# Substitutions in an antibody Fv against a PTS EIIA domain

The target is a PTS EIIA type-2 domain-containing protein from Enterococcus.

Target sequence: MVKKEIMYQTNFQTKEELFQGVTAFLVDKGFATAEFEAALREREERFPTGLPSEPPAAIPHSDGTYAKEDVIVGILNEQPLEFYQMGTNKSTLLHPRIVFVLLVRDKVTHLDQLQRIIEKAKDHDFLVRLQDASDEGQFTSLIQEEL

Starting Fv, numbered sequentially along each chain: VH: EVQLVESGGGLIQPGGSLRLSCAASGLKLSDNYMSWVRQAPGKGLEWVSVIRQSGNINYADSVKGRFTISRDNSKNTLYLQMNSLRAEDTAVYYCARESQDNDSWGQGTLVTVSS VL: DIQMTQSPSSLSASVGDRVTITCQASQDMFSIFNWYQQKPGKAPKLLIYDETKLATGVPSRFSGSGSGTDFTFTISSLQPEDIATYYCQQLTISKITFGQGTRLEIK

Modelled complex:
């Protein structure tokens, strides 16, 4: 079973700060090793994960090398971050506040979760409700129940 | 012991429909990455469709819009509904569980589409 | 769109020979790469998973290597029971693809 964690109204200034912050969060909970931060950074540089949804989102991930548990972290950042769009040779820059970080051990399960989140990101109403959540409780419920 | 047993194959005319079943034992379909793979006589393996643990589905371009994969978790059975069948759909259809170190395949069921 | 290209389509070798089969695959954001063996009248059997790892019960004469888009399957010393057709397979976010197969025969 993939655990769903949240980070609500974070104040990261760059995607690199987000990678550091989410890794610290996961390490503190015993879900990942510290090397996950560098893995996210290196992977995003080579294969950007921005999704051109409305509102936009991103799905940073790496392989399962540094995962101790299967976790998705739903993050709502206070300001937009910069992520290049997935599948474009860094030709399109997106400005998401919504970020889904995937930490999954098994590669087959990882493919399943990536596909699921990409399909869910097509649901405009879901993303709007997520971005406009009135408090942490509502944001948590949306991630736990609908993601 | 994992077992996958396909059934529902047979002879059908072009434009017809057929539903294949794959009965599973020794595994839960909802915990597994399940696919249909076909092999035309004397030809190679061709992926048809997948249903993932989450229920997310993909189809090969050649069958999209005509075939529907589904599962019934209470009966632990995978289905492939095949509509608008064509001669080129003639093949042995395998049900398979994708695993990182130990896959499982059924014995296959033959579908022949011929006038 | 890049298709799986497996080569050669057939080959013939002597017992004890080193056999090499190659696949060129699409470069995808996240993918898994496997090798299968299929004997006549039987379902395929997984030999190598995740590029290099031996499936349960598979002899050590079988190995896989490669990265990115170029993958190699090797039998270090061919045995009579290795007569089969071999397939590479790539799993991606949106689809699963098989190579066209390599039929292996003993001289």
């Amino acid at each position: 079973m993939v655990k769903k964690e949240i980070m609500y109204q974070t104040n990261f200034q760059t995607k690199e700060e987000l990678f550091q912050g989410v890794t610290a969060f996961l390490v503190d909970k015993g879900f990942a090793t510290a090397e996950f931060e560098a893995a996210l950074r290196e992977r995003e540089e080579r294969f950007p994960t921005g999704l051109p949804s409305e509102p936009p989102a991103a799905i940073p991930h790496s392989d399962g090398t540094y995962a101790k548990e299967d976790v998705i972290v739903g993050i709502l950042n206070e300001q937009p971050l910069e992520f290049y769009q997935m599948g474009t040779n860094k030709s399109t820059l997106l400005h998401p506040r919504i970020v889904f970080v995937l930490l999954v051990r098994d590669k087959v399960t990882h493919l399943d979760q990536l596909q699921r989140i990409i399909e869910k990101a097509k649901d405009h109403d879901f993303l709007v409700r997520l971005q406009d959540a009135s408090d942490e409780g509502q944001f948590t419920s949306l991630i736990q129940e609908e993601l | 012991e994992v077992q996958l047993v396909e059934s529902g194959g047979g002879l059908i005319q072009p434009g017809g429909s057929l539903r294949l079943s794959c009965a599973a034992s020794g595994l839960k379909l909802s915990d597994n990455y399940m696919s249909w793979v076909r092999q035309a006589p004397g030809k190679g393996l061709e992926w048809v469709s997948v249903i993932r643990q989450s229920g997310n589905i993909n189809y090969a371009d050649s069958v999209k819009g005509r075939f529907t994969i589904s599962r019934d978790n209470s009966k632990n059975t995978l289905y492939l509904q095949m509509n608008s069948l064509r001669a080129e759909d003639t093949a042995v259809y395998y049900c398979a569980r994708e695993s990182q170190d130990n896959d499982s395949w059924g014995q296959g069921t033959l579908v022949t589409v011929s006038s | 769109d890049i298709q799986m290209t497996q080569s050669p389509s057939s080959l013939s070798a002597s017992v004890g020979d080193r056999v090499t089969i190659t696949c060129q695959a699409s470069q995808d954001m996240f993918s898994i790469f496997n090798w299968y063996q299929q004997k006549p009248g039987k379902a395929p059997k997984l030999l190598i998973y995740d590029e290099t790892k031996l499936a349960t019960g598979v002899p050590s004469r079988f190995s896989g290597s490669g990265s990115g888009t170029d993958f190699t399957f090797t039998i270090s010393s061919l045995q009579p029971e290795d007569i089969a057709t071999y397939y590479c397979q790539q799993l991606t976010i949106s689809k699963i693809t098989f190579g066209q197969g390599t039929r292996l025969e003993i001289k």

All structures and outcomes are computed, with each effect inferred by comparing predicted interfaces rather than by experiment.

## Heavy Y33→A + heavy N56→I + light M29→E

Heavy Y33 rests against target V108 and heavy N56 against target Q115, while light M29 touches target M86 and forms a backbone hydrogen bond to target R43. The mutant is a better predicted binder than the start and becomes the current lead. Heavy A33 loses steady contact, but heavy I56 spans target Q115, R116 and E119. Light E29 keeps the old contacts, adds target F47 and hydrogen-bonds to the target G87 backbone. Broader packing and the added bond may both contribute.

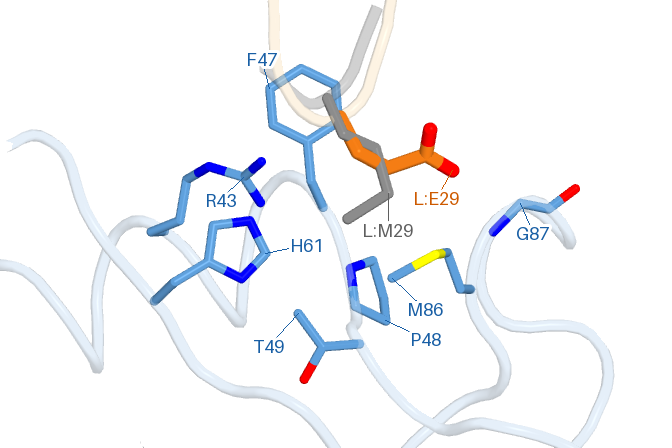
Light M29→E, with the old side chain in gray, the new one in orange and target residues, including R43, F47, M86 and G87, in blue. Throughout, dashed lines are the polar contacts of just the one model drawn; only those that persist from model to model count as bonds in the text.

## Heavy R52→K + light D28→S

Heavy R52 lies against target L111 and D112 and hydrogen-bonds to target Q115; light D28 only grazes target F47. This pair yields a far better predicted binder and is carried forward. Heavy K52 keeps the D112 and Q115 contacts, and light S28 remains marginal. Elsewhere, heavy Q53 gains a hydrogen bond to target T109, but some packing is lost. These modest changes do not explain so large a gain.

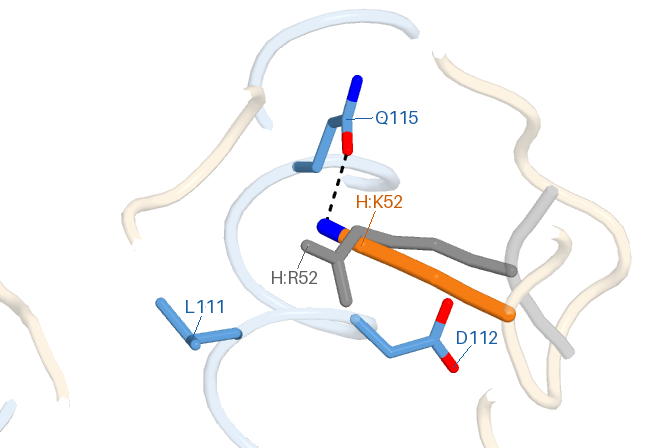
Heavy R52→K beside target L111, D112 and Q115.

## Heavy S54→K + light E29→Q

Heavy S54 hydrogen-bonds to target D112 through both backbone and side chain, and light E29 sits against target R43, F47 and M86. The result is a much poorer predicted binder, and the current lead stands. No reliable pose emerges. Lysine may be too long to replace the serine hydroxyl despite its complementary charge, or the glutamate's charge may matter near target R43.

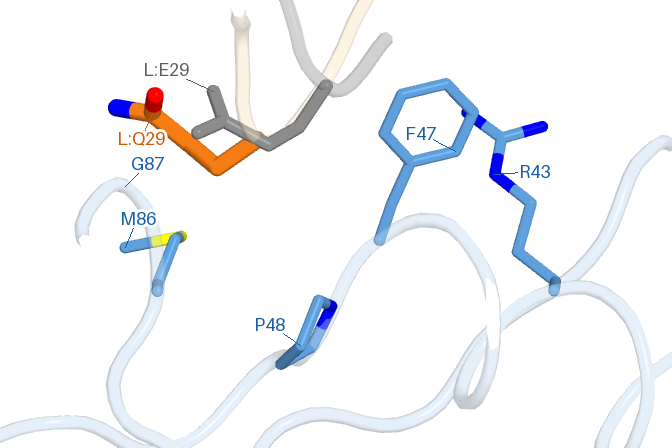
Light E29→Q near target R43, F47, M86 and G87.

## Heavy K52→Y + heavy E98→L

Heavy K52 contacts target D112 and Q115, whereas heavy E98 scarcely reaches target V108. Together the substitutions give a better predicted binder, which becomes the current lead. Heavy Y52 covers target V108, L111 and D112, heavy L98 meets V108, and the backbone of light S94 now hydrogen-bonds to Q115. Burying the nonpolar face of this target helix is a likely benefit.

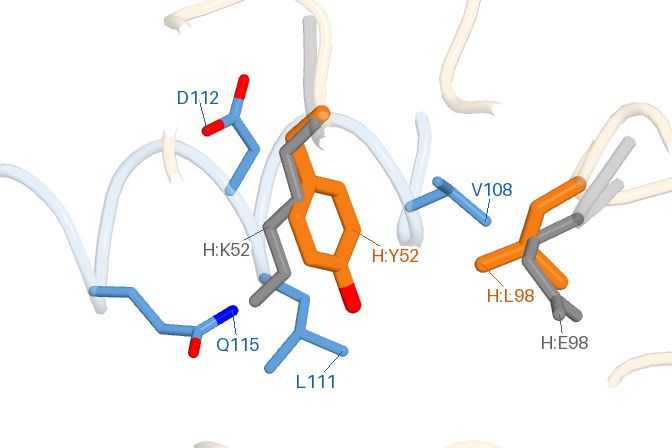
Heavy K52→Y + heavy E98→L around target V108, L111, D112 and Q115.

## Heavy Q53→S + heavy L98→I + light D50→R

Heavy Q53 skims target T109 and D112, heavy L98 contacts target V108, and light D50 forms a salt bridge with target K107. The mutant is a far poorer predicted binder and is dropped. Its placement is uncertain. Replacing the salt bridge with facing positive charges is a plausible cause, although the heavy substitutions may contribute.

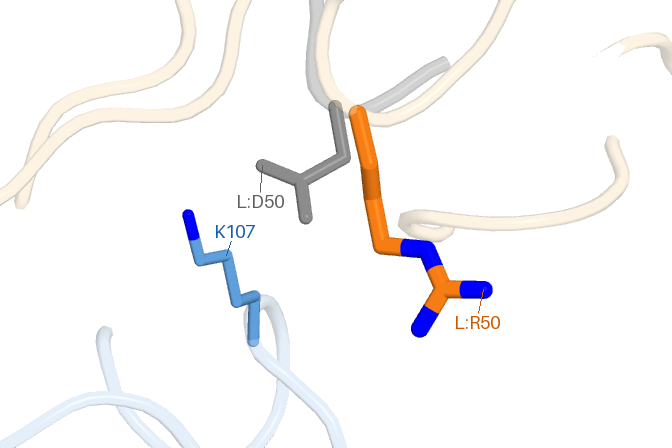
Light D50→R near target K107, with the mutant laid onto the earlier design's pose.

## Light F30→M + light S31→I

Light F30 nestles among target K107, H110, L111 and L114, while light S31 brushes K107. A much poorer predicted binder results, leaving the current lead in place. The pose shifts: light M30 moves to target F47, and light I31 takes over L111 and L114. Light E29 loses its hydrogen bonds, and light D50 approaches the like-charged target D63. The phenyl ring may have held the loop in register.

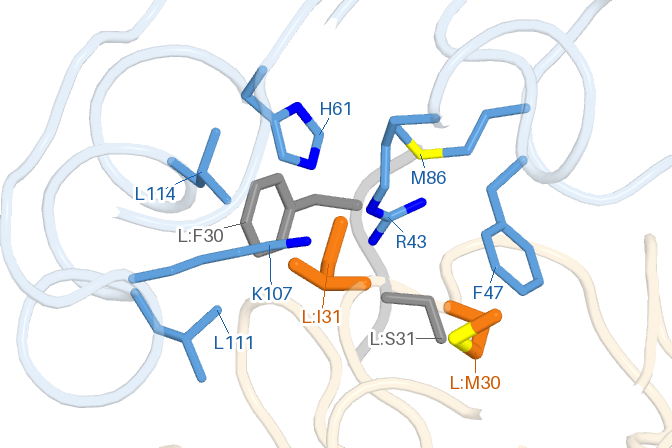
Light F30→M + light S31→I near target R43, F47, M86, L111 and L114, with the old binder laid onto the new pose.

## Light S28→D + light T92→G

Light S28 and T92 make only glancing contact, with target F47 and L111 respectively. This mutant is a poorer predicted binder and is not kept. Light D28 has no steady partner, and light G92 stays at the edge of L111. The contacts do not account for the loss, though the result agrees with the earlier gain when light D28 was replaced.

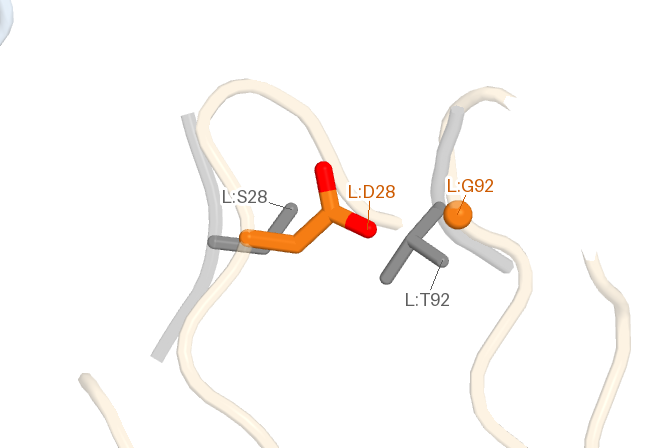
Light S28→D + light T92→G, with no target residue close enough to be drawn.

## Light S28→F + light F30→L + light D50→Y

Light S28 is peripheral to target F47, light F30 occupies the site lined by target K107, H110, L111 and L114, and light D50 pairs with K107. The combination makes a far poorer predicted binder and is discarded. In a shifted pose, light L30 loses H110 and L111, light Y50 reaches target R43, S62 and D63, and light F28 grazes target M86. Heavy-chain contacts with target V108, D112 and Q115 erode. The new packing apparently cannot make up for these losses and the missing salt bridge.

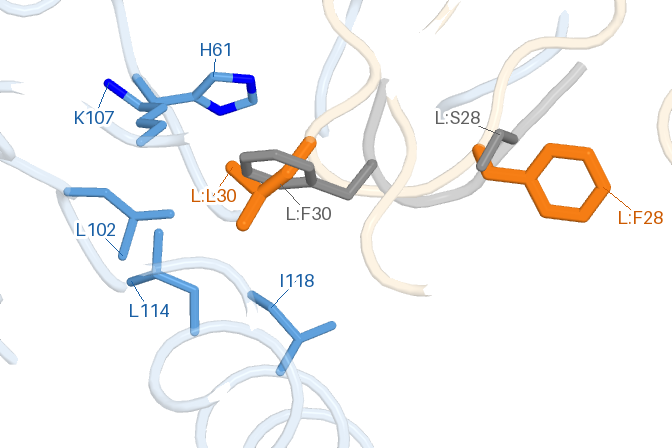
Light S28→F + light F30→L near target H61, K107, L114 and I118, with the old binder laid onto the new pose.

## Heavy S54→T + heavy L98→T

Heavy S54 hydrogen-bonds to target D112, and heavy L98 leans on target V108. The mutant is a comparable predicted binder, so the current lead is retained. Heavy T54 preserves the hydrogen bonds and adds packing against target D112 and R116, while heavy T98 largely withdraws from V108. The changes may offset each other, or both may matter little.

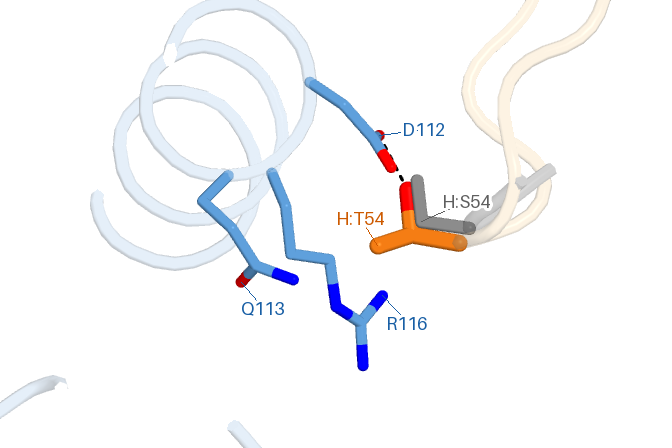
Heavy S54→T beside target D112, Q113 and R116.

## Light F30→R + light L91→S

Light F30 contacts target K107, H110, L111 and L114, and light L91 also meets L111. Changing both produces a much poorer predicted binder, which is set aside. Light R30 still touches L111 but lies near the positive target R43, and light S91 hardly reaches L111. Charge repulsion and lost nonpolar packing probably combine.

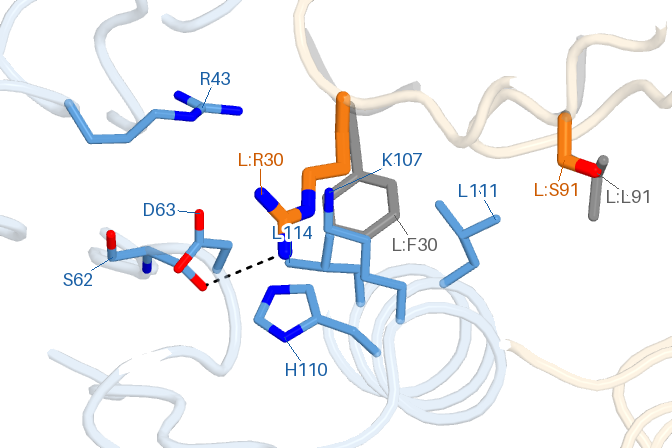
Light F30→R + light L91→S near target R43, K107, H110, L111 and L114.

## Heavy L98→E + light F30→G

Heavy L98 covers target V108, and light F30 lies along the target helix from K107 to L114. The current lead holds, as the mutant is a poorer predicted binder. Heavy E98 only skims V108, light G30 merely brushes target R43, and light E29 loses its hydrogen bonds. Removing the ring probably leaves its site unfilled, though the penalty is smaller than in the preceding light F30 mutants.

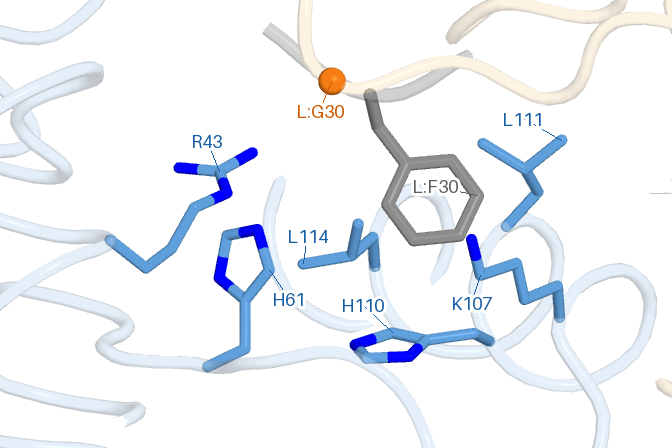
Light F30→G near target R43, K107, H110, L111 and L114.

## Heavy A33→Y + light F30→I

Heavy A33 sits just within reach of target V108, while light F30 engages target K107, H110, L111 and L114. This mutant is a far poorer predicted binder and goes no further. The model cannot place it reliably. Branched isoleucine may fit the flat ring's site badly, and the restored heavy Y33 could crowd heavy Y52 and L98.

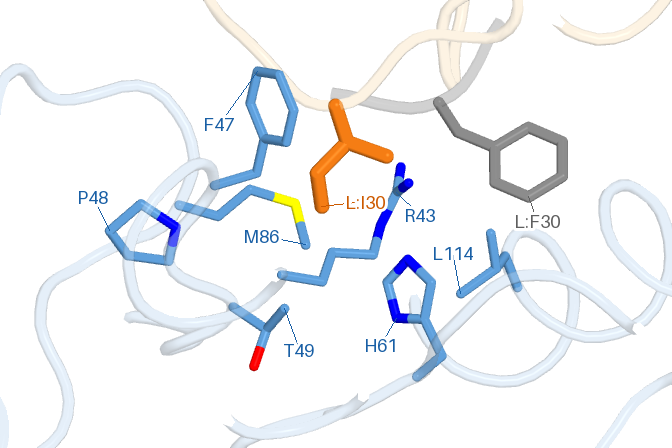
Light F30→I near target R43, F47, H61, M86 and L114.

## Heavy S54→T + light L91→Q

Heavy S54 bonds to target D112, and light L91 rests against target L111. As a predicted binder, the mutant is about level with the current lead, which stays. Heavy T54 again keeps the hydrogen bonds and light Q91 still meets L111, although heavy L98 and Q100 lose contacts with target D106 to V108. Light position 91 may depend more on reach than on being strictly nonpolar.

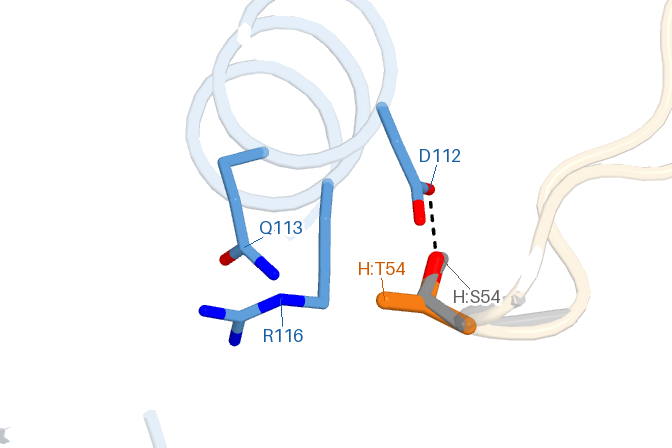
Heavy S54→T alongside target D112, Q113 and R116.

## Heavy N58→I + light S31→D

Heavy N58 hydrogen-bonds to target Q115, and light S31 is at the fringe of target K107. The pair gives a poorer predicted binder and is not adopted. Heavy I58 cannot form that bond, light S94 also loses its bond to Q115, and light D31 makes no salt bridge with K107. Leaving the Q115 amide without these partners is a likely cost.

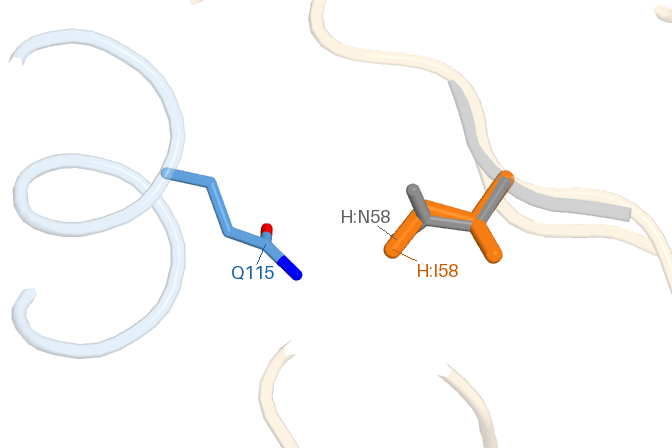
Heavy N58→I beside target Q115.

## Heavy Y52→H + light I32→L

Heavy Y52 spans target V108, L111 and D112, and light I32 touches target K107 and V108. Although both substitutions are fairly conservative, the mutant is a much poorer predicted binder and is rejected. No dependable pose is found. Histidine may cover too little of the helix, or leucine's different branching may disturb the light-chain loop.

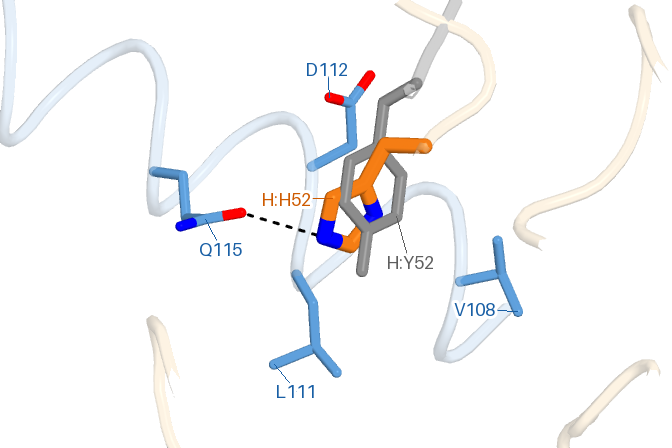
Heavy Y52→H near target V108, L111, D112 and Q115.

## The resulting design

The best design carries heavy Y33→A + R52→Y + N56→I + E98→L and light D28→S + M29→E. It is a far better predicted binder than the start, with a confidently modelled interface.

Final sequence: VH: EVQLVESGGGLIQPGGSLRLSCAASGLKLSDNAMSWVRQAPGKGLEWVSVIYQSGIINYADSVKGRFTISRDNSKNTLYLQMNSLRAEDTAVYYCARLSQDNDSWGQGTLVTVSS VL: DIQMTQSPSSLSASVGDRVTITCQASQSEFSIFNWYQQKPGKAPKLLIYDETKLATGVPSRFSGSGSGTDFTFTISSLQPEDIATYYCQQLTISKITFGQGTRLEIK

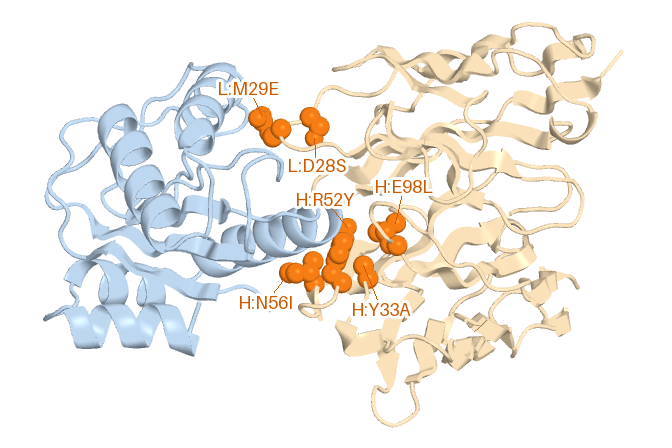
The whole final complex, with the target in pale blue, the binder in pale orange and side chains that differ from the start as orange spheres.

## What the target asks of a binder

Every mutant combines substitutions, so individual preferences remain inferences. The predictions favor nonpolar cover along the target helix from K107 to R116: phenylalanine at light 30 for H110, L111 and L114, tyrosine at heavy 52 for V108 and L111, and isoleucine at heavy 56 and light 32. Leucine suits heavy 98, though threonine appears tolerated, as does glutamine at light 91.

Around this core, they favor matched polar partners: serine or threonine at heavy 54 for target D112, asparagine at heavy 58 for target Q115, aspartate at light 50 for target K107, and glutamate at light 29 beside target R43 and G87.

They disfavor replacing light F30, as every mutant that does so is a poorer predicted binder. Positive charges near target K107 or R43, lysine at heavy 54, aspartate at light 28 and loss of the hydrogen bonds to target Q115 also appear best avoided.